The site on this DUF2293 domain-containing protein from Hyphomicrobiales posed a mixed chemical problem. Its helices and loops set aromatic and aliphatic side chains beside charged ones, so a partner had to cover greasy surface without stranding polar groups away from water. The starting design was a 63-residue minibinder that laid two helices against the site. All structures and binding effects described here were computed, and none was measured.

Target sequence: MSKFTYDIAAEHIRRKHPGCPDFVVHYFATEIATRSWQRASLGKAVGITMQNYLRHYMTDYDGLLLSGLGRKEARARVQPLVHAMLAIWKREPTLHTDRLGDDAHGRAGISNDPE

Starting binder sequence: VRDELEEAEERAEAFYYGVRQMLREYGPYLSEEDISILLSFLENLERRRRRLRRLRRARRRRR

The two are predicted to dock like this:
């Protein structure tokens, strides 16, 4: 039984990954909402879903496995690309160097999520 | 379920267009390094799509 709705997942993704295009947000929120999650926070569900999609569908990971690379090696080869895309998604979709330059050192409105 | 290769190709195509859209919408705002990263993803998706397409055709025509 799913613990997360589409709207909750989509809003979380937009907050944590504002550079993620709407199409991609829709894809991940739908996937999260259709799966059953056992003892995973929403943040963990998002992270697992994003990394799994990036690795299997947006890198050559499966092609490396087919060519004979071990799973550890194939993962290591593609992980820099996975991390790079996640870094792009964590940034705003518009070019706001002012976002990075104006208030890059954390606004006083640091969310009070001490997790 | 019955056609895993078709689903995989459609998914690769959908994400290929998604990354192209990122380049179109965000390109003027991305660094050269970010653009190079997105281009690498496009190359990987295109390679994956091409391989899946060949596998589908080979499996269908082998009979």
């Amino acid at each position: 039984m799913s613990k997360f709705t589409y709207d909750i997942a989509a809003e979380h993704i937009r907050r944590k990954h504002p550079g993620c295009p709407d199409f991609v947000v829709h894809y991940f929120a739908t996937e999260i909402a259709t799966r059953s999650w056992q003892r995973a926070s929403l943040g963990k569900a998002v992270g697992i879903t994003m990394q799994n999609y990036l690795r299997h569908y947006m890198t050559d990971y499966d092609g490396l496995l087919l060519s004979g690379l071990g799973r550890k090696e194939a993962r290591a080869r593609v992980q820099p690309l996975v991390h790079a895309m996640l870094a792009i998604w964590k940034r705003e979709p518009t070019l706001h160097t002012d976002r990075l330059g104006d208030d890059a050192h954390g606004r006083a409105g640091i969310s009070n999520d001490p997790e | 379920v019955r056609d895993e290769l078709e689903e995989a190709e459609e998914r690769a195509e959908a994400f290929y267009y998604g990354v192209r859209q990122m380049l179109r919408e965000y390109g003027p705002y991305l660094s050269e390094e970010d653009i190079s990263i997105l281009l690498s993803f496009l190359e990987n998706l295109e390679r994956r799509r091409r391989r899946l397409r060949r596998l589908r055709r080979a499996r269908r025509r082998r009979r």

Each candidate was made by mutating the best design so far and was compared with it.

## Candidate 1: position 14

A14Q was predicted to leave binding essentially unchanged and was not kept. In the binder's first helix, Ala14 had rested against the target's Tyr27, whereas the longer glutamine reached Phe23. One aromatic neighbour was apparently about as good as the other.

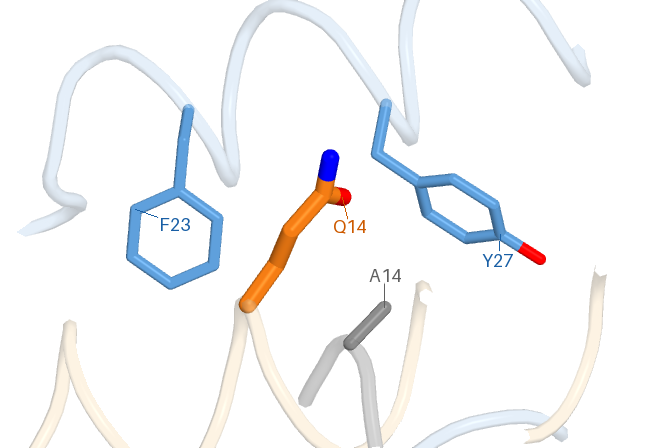
A14Q beside the target's Phe23 and Tyr27, with the old side chain in gray, the new one in orange and target residues in blue. Each close-up shows one of several predicted models, with close polar atoms joined by dashes; the text goes by what most predictions agree on, which may be fewer bonds.

## Candidate 2: positions 40 and 45

S40E and L45I, both in the second helix, were predicted to improve binding and were carried forward. Ser40 had only grazed the target's Leu81, while glutamate lay against it, presumably through its methylene groups. Ile45 preserved leucine's contact with the target's Met58. Neither mutation could be credited alone.

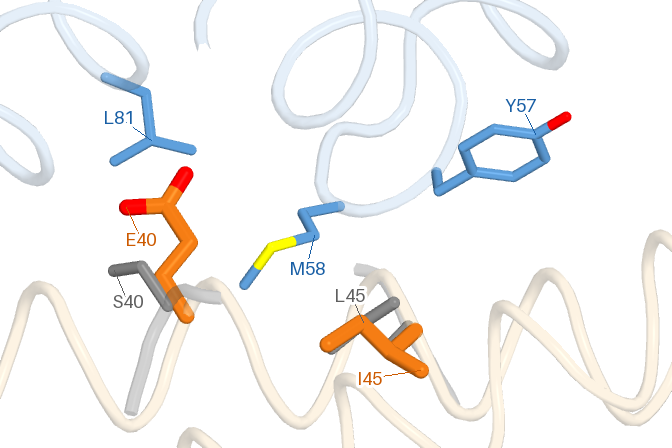
L45I and S40E with the target's Tyr57, Met58 and Leu81.

## Candidate 3: positions 15 and 48

F15E with R48Q was predicted to impair binding severely, leaving no reliable bound arrangement. The binder's Phe15 had nestled among the target's Phe28, Tyr53 and Met58, an unfriendly setting for a carboxylate. Arg48 had formed a salt bridge with the target's Asp62, which neutral glutamine could not reproduce. Either loss might have been responsible.

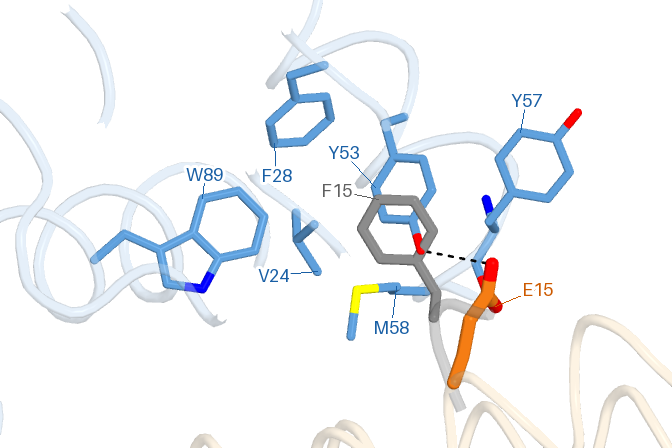
F15E with the target's Val24, Phe28, Tyr53, Tyr57, Met58 and Trp89.

## Candidate 4: positions 15 and 51

Combining F15L and R51E was predicted to impair binding greatly, and the complex could not be placed with confidence. Leucine kept position 15 hydrophobic but removed its ring. Glutamate put a negative charge where the binder's Arg51 had paired with the target's Asp60, possibly turning attraction into repulsion.

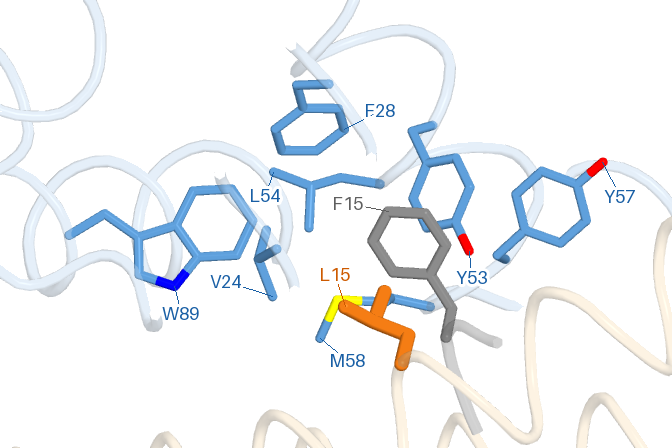
F15L with target residues including Phe28, Tyr53, Tyr57 and Met58.

## Candidate 5: positions 34 and 45

D34T and I45L were predicted to impair binding sharply, with no dependable docking. The binder's Asp34 had touched the target's Ile88 and formed a salt bridge with Arg91, which threonine lacked the charge to maintain. Because the starting design had accommodated Leu45, D34T was the likelier cause, though it was not tested alone.

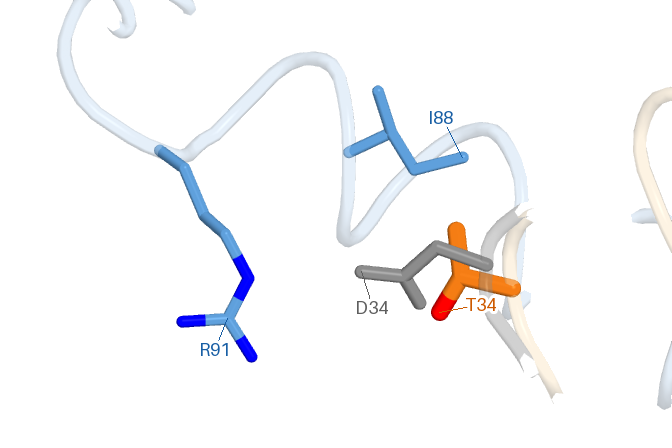
D34T beside the target's Ile88 and Arg91.

## Candidate 6: position 48

R48K was predicted to improve binding and was retained. Lysine preserved arginine's contact with the target's Tyr57 and salt bridge to Asp62, and also hydrogen-bonded to the backbone of His56. Elsewhere, the binder's Ala12 met Tyr57, and its Asn44 gained contact and a backbone hydrogen bond with the target's Met58. The more compact cation may have let the helices settle closer.

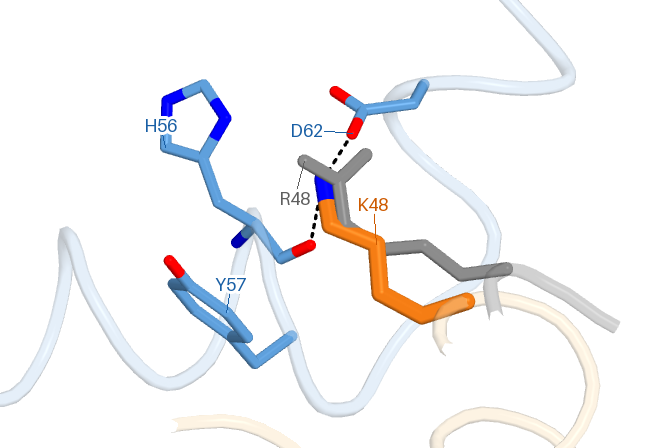
R48K with the target's His56, Tyr57 and Asp62.

## Candidate 7: position 44

On its own, N44Y was predicted to impair binding drastically, and no trustworthy complex emerged. The binder's Asn44 had fitted against the target's Met58 and Thr59 while hydrogen-bonding to the Met58 backbone. Tyrosine probably could neither fit that space nor reproduce the bond with its distant hydroxyl.

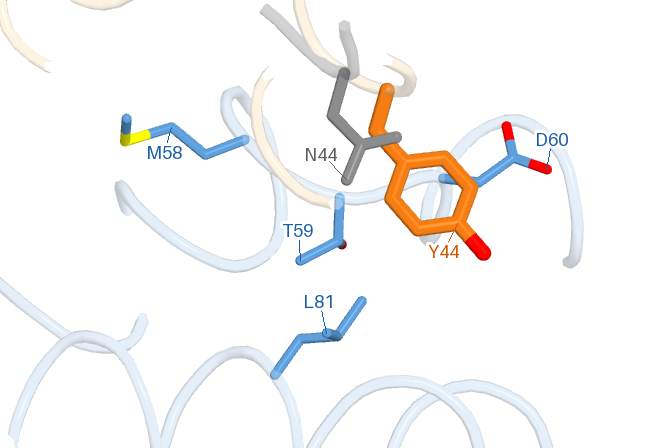
N44Y with the target's Met58, Thr59, Asp60 and Leu81.

## Candidate 8: positions 10 and 51

The pair E10F and R51H was predicted to impair binding. The binder's Glu10 had only brushed the target's Tyr27, and phenylalanine found no lasting partner. Neither did the shorter, mostly neutral His51, which gave up arginine's salt bridge to the target's Asp60. That loss was a plausible cause, although binder contacts around Tyr27 also shifted.

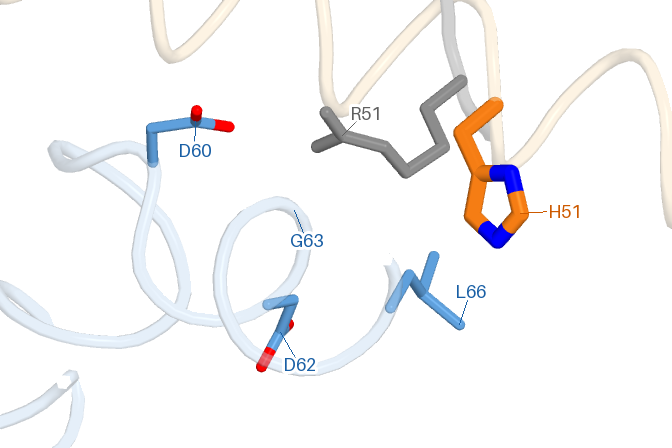
R51H with the target's Asp60, Asp62, Gly63 and Leu66.

## Candidate 9: position 15

F15L, this time alone, was predicted to impair binding. Leucine still reached the target's Val24, Tyr57 and Met58 but lost phenylalanine's contacts with Phe28 and Tyr53. Hydrophobicity was seemingly insufficient without a ring broad enough to span this aromatic pocket.

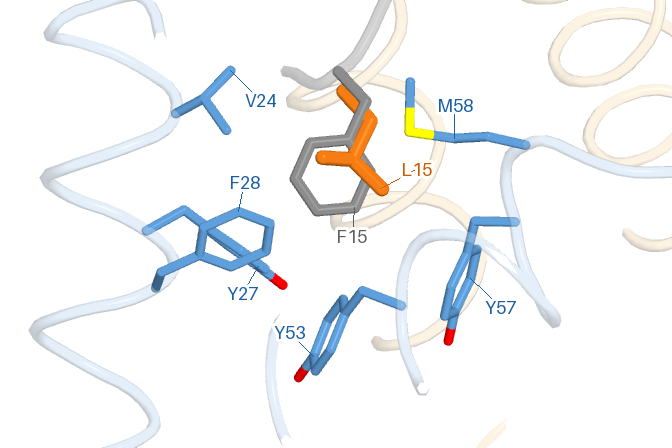
F15L with the target's Val24, Tyr27, Phe28, Tyr53, Tyr57 and Met58.

## Candidate 10: position 41

F41A was predicted to improve binding and was adopted. The binder's Phe41 had contacted the target's Met58, Leu81 and Met85, whereas alanine retained only Met58. However, the binder's Ile37 now reached Met85, its Arg51 met the target's Asp62, and its Ile45 formed a backbone-to-backbone hydrogen bond with Tyr57. The ring may have been propping the second helix away from the surface.

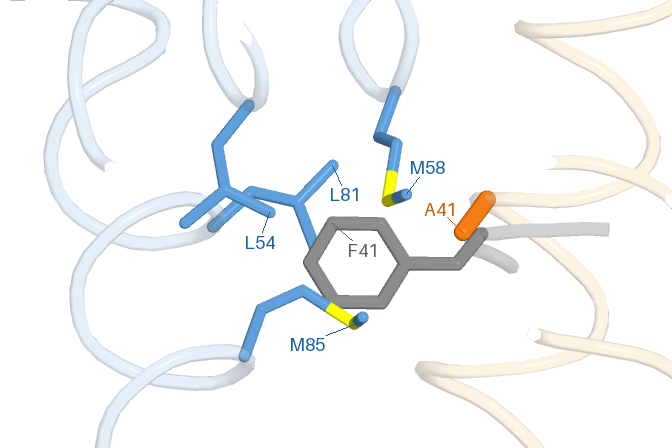
F41A with the target's Leu54, Met58, Leu81 and Met85.

## Candidate 11: positions 8, 11 and 37

Together, A8M, R11T and I37T were predicted to improve binding, and all were kept. Met8, like alanine, scarcely reached the target's Tyr57. Thr11 retained arginine's contacts with the target's Tyr27, Tyr53 and Tyr57 but lost its hydrogen bond to Tyr57. Thr37, like isoleucine, met the target's Ala84, Met85 and Ile88. The binder's Asn44 gained contact with Asp60 on the target, while Ile45 lost its backbone bond. These exchanges did not clearly explain the gain.

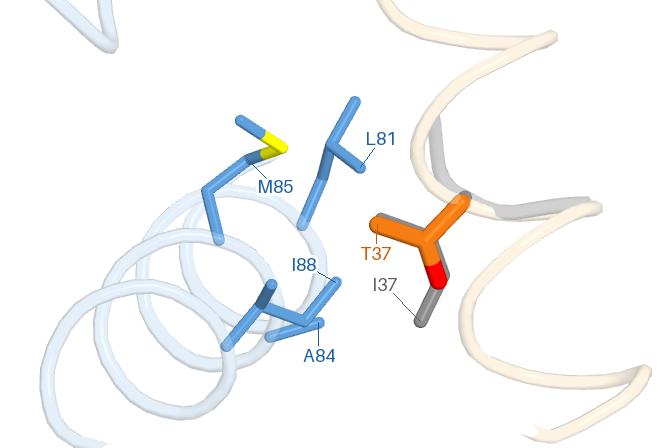
I37T with the target's Leu81, Ala84, Met85 and Ile88, the old binder laid onto the new pose.

## Candidate 12: positions 18 and 45

G18A with I45A was predicted to have little net effect on binding and was set aside. The binder's Gly18 had skimmed the target's Pro21 and Val24, and the added methyl group met Phe23. Ala45 surrendered isoleucine's contact with the target's Met58, and the binder's Arg47 parted from Asp60. Gains and losses may have cancelled.

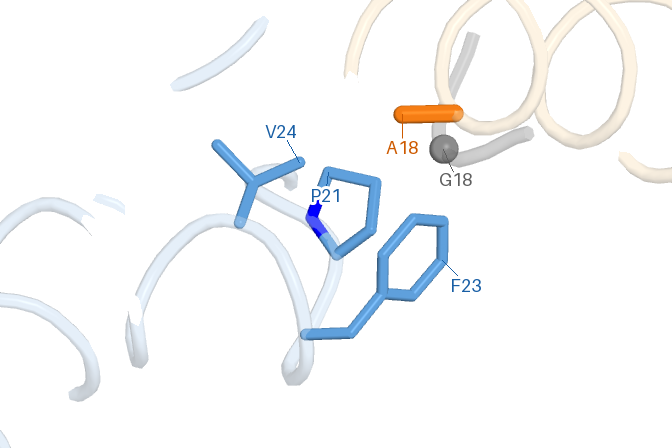
G18A beside the target's Pro21, Phe23 and Val24.

## Candidate 13: position 15

F15V was predicted to impair binding substantially. Valine reached only the target's Met58, abandoning phenylalanine's contacts with Val24, Tyr27, Tyr53 and Tyr57. Together with the leucine result, this suggested that the penalty grew as the side chain filled less of the pocket.

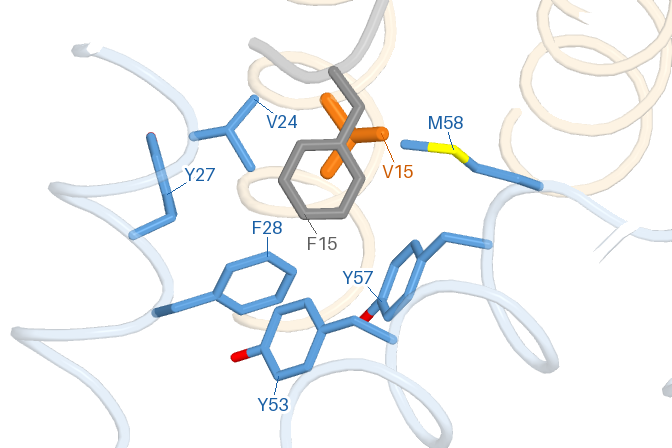
F15V with the target's Val24, Tyr27, Phe28, Tyr53, Tyr57 and Met58.

## Candidate 14: position 19

Predicted binding hardly changed with V19M, which was not retained. Methionine kept valine's contact with the target's Met58 and extended from the first helix to Pro21 and Trp89. The cost of ordering a flexible side chain may have offset the added burial.

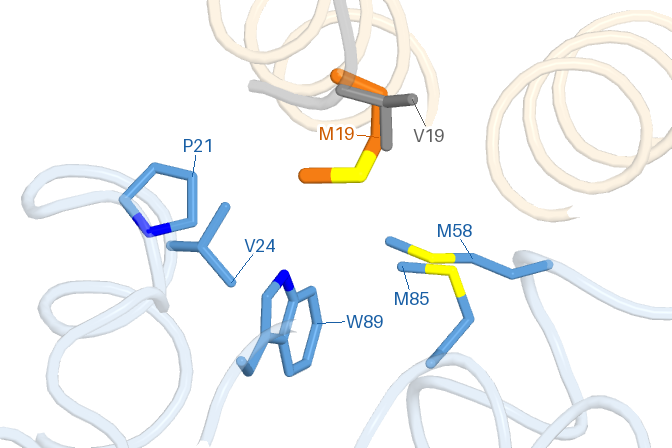
V19M with the target's Pro21, Val24, Met58, Met85 and Trp89.

## Candidate 15: positions 11 and 45

T11Q and I45D were predicted to impair binding heavily, and the binder docked differently. Thr11 had sat among the target's tyrosines and Ile45 against its Met58. Both replacements instead met the target's Arg77, with Asp45 forming a salt bridge. A charge facing Met58 may have disfavoured the original arrangement, though the glutamine could also have contributed.

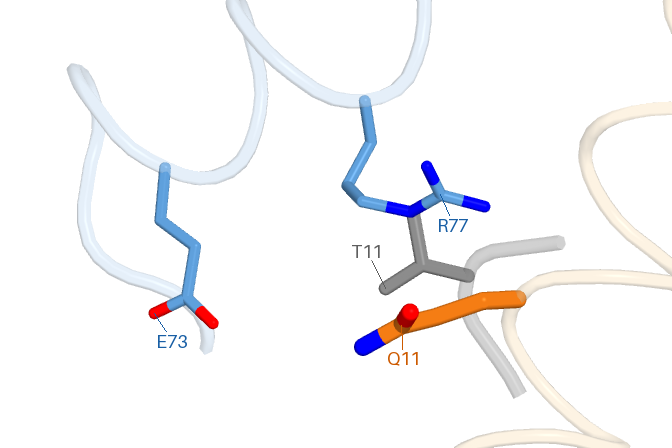
T11Q with the target's Glu73 and Arg77, the old binder laid onto the new pose.

## Candidate 16: position 30

L30F was predicted to leave binding about level and was dropped. From the loop between the binder's helices, Leu30 had made glancing contact with the target's Ile88 and Arg91. Phenylalanine leaned more fully on Ile88, but extra bulk at this edge apparently added little.

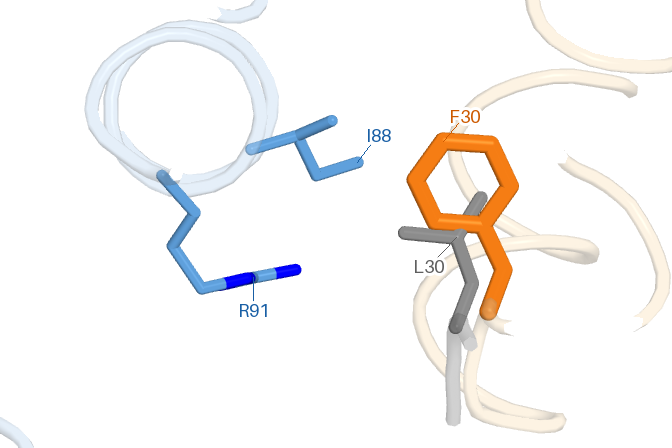
L30F beside the target's Ile88 and Arg91.

## Candidate 17: positions 26 and 48

Introducing Y26I and K48M was predicted to impair binding. Ile26 preserved tyrosine's contact with the target's Pro93. Met48 remained near the target's His56, Tyr57 and Asp62 but could form neither lysine's backbone hydrogen bond nor its salt bridge. Losing the ammonium group was the more evident explanation, although Y26I was not cleared.

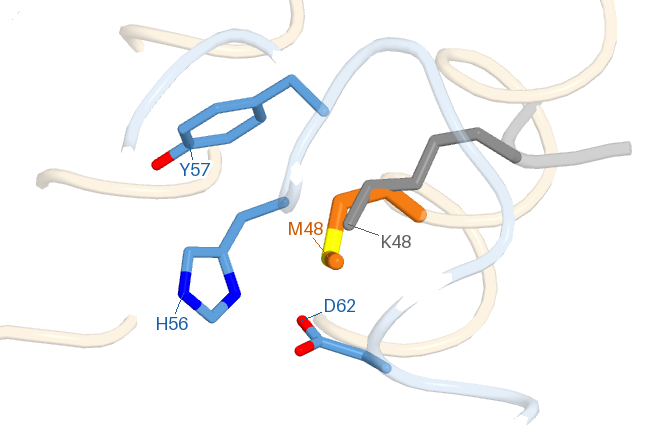
K48M with the target's His56, Tyr57 and Asp62.

## Candidate 18: positions 18 and 22

G18A with M22Q was predicted to improve binding, and both were kept. Ala18 settled against the target's Pro21, which glycine had only skimmed. The binder's Met22 had touched Pro21 and Trp89. Glutamine stayed against Pro21 while hydrogen-bonding to Trp89 and to the backbone of the target's Gly19. The binder's Ala41 also reached Met85 on the target. The amide's new bonds offered a plausible explanation, but M22Q was never tested alone.

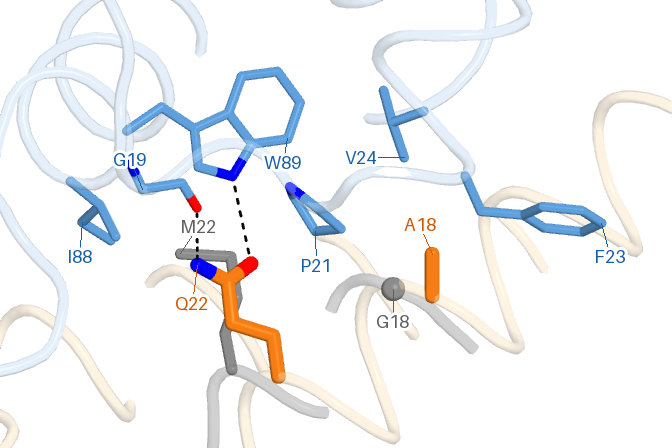
M22Q and G18A with target residues including Gly19, Pro21, Phe23 and Trp89.

## The final design

Candidate 18 was the best overall, carrying A8M, R11T, G18A, M22Q, I37T, S40E, F41A, L45I and R48K. It was predicted to bind far better than the starting design, with a confidently modelled interface.

Final binder sequence: VRDELEEMEETAEAFYYAVRQQLREYGPYLSEEDISTLLEALENIERKRRRLRRLRRARRRRR

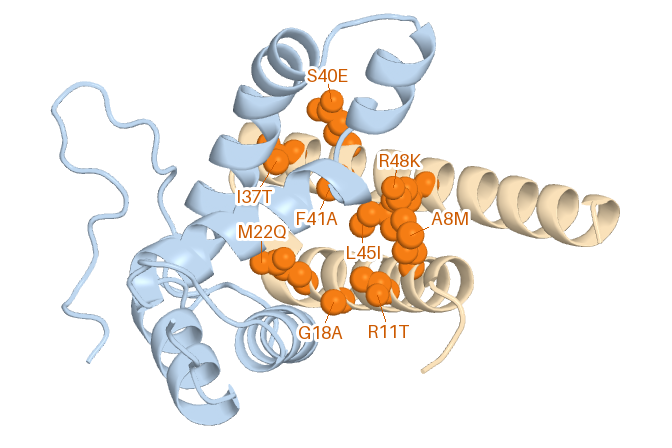
The final complex, with the target in pale blue, the binder in pale orange and side chains that differ from the start as orange spheres.

## What the target wanted

The predictions favoured a hydrophobic centre with side chains of matched size. Binder position 15 did best with phenylalanine, lying among the target's Val24, Tyr27, Tyr53, Tyr57 and Met58, while position 41 preferred alanine to phenylalanine. The leading designs also placed threonine at 11 and 37 and isoleucine at 45, although these arrived in combinations.

Around that centre, the predictions favoured well-placed polar groups. The binder's Asn44 bonded to the target's Met58 backbone, and its Lys48 joined the His56 backbone and Asp62. With less certain individual contributions, the binder's Gln22 linked the target's Gly19 and Trp89, its Asp34 paired with Arg91, and its Arg47 and Arg51 lay along the acidic edge near Asp60.

The clearest things to avoid were shrinking the binder's Phe15 and putting a bulky ring at 44. Combined mutations also cautioned against acids at 15 or 45 and against removing the native charges at 34, 48 or 51. Larger side chains at 14, 19 and 30 brought no predicted benefit.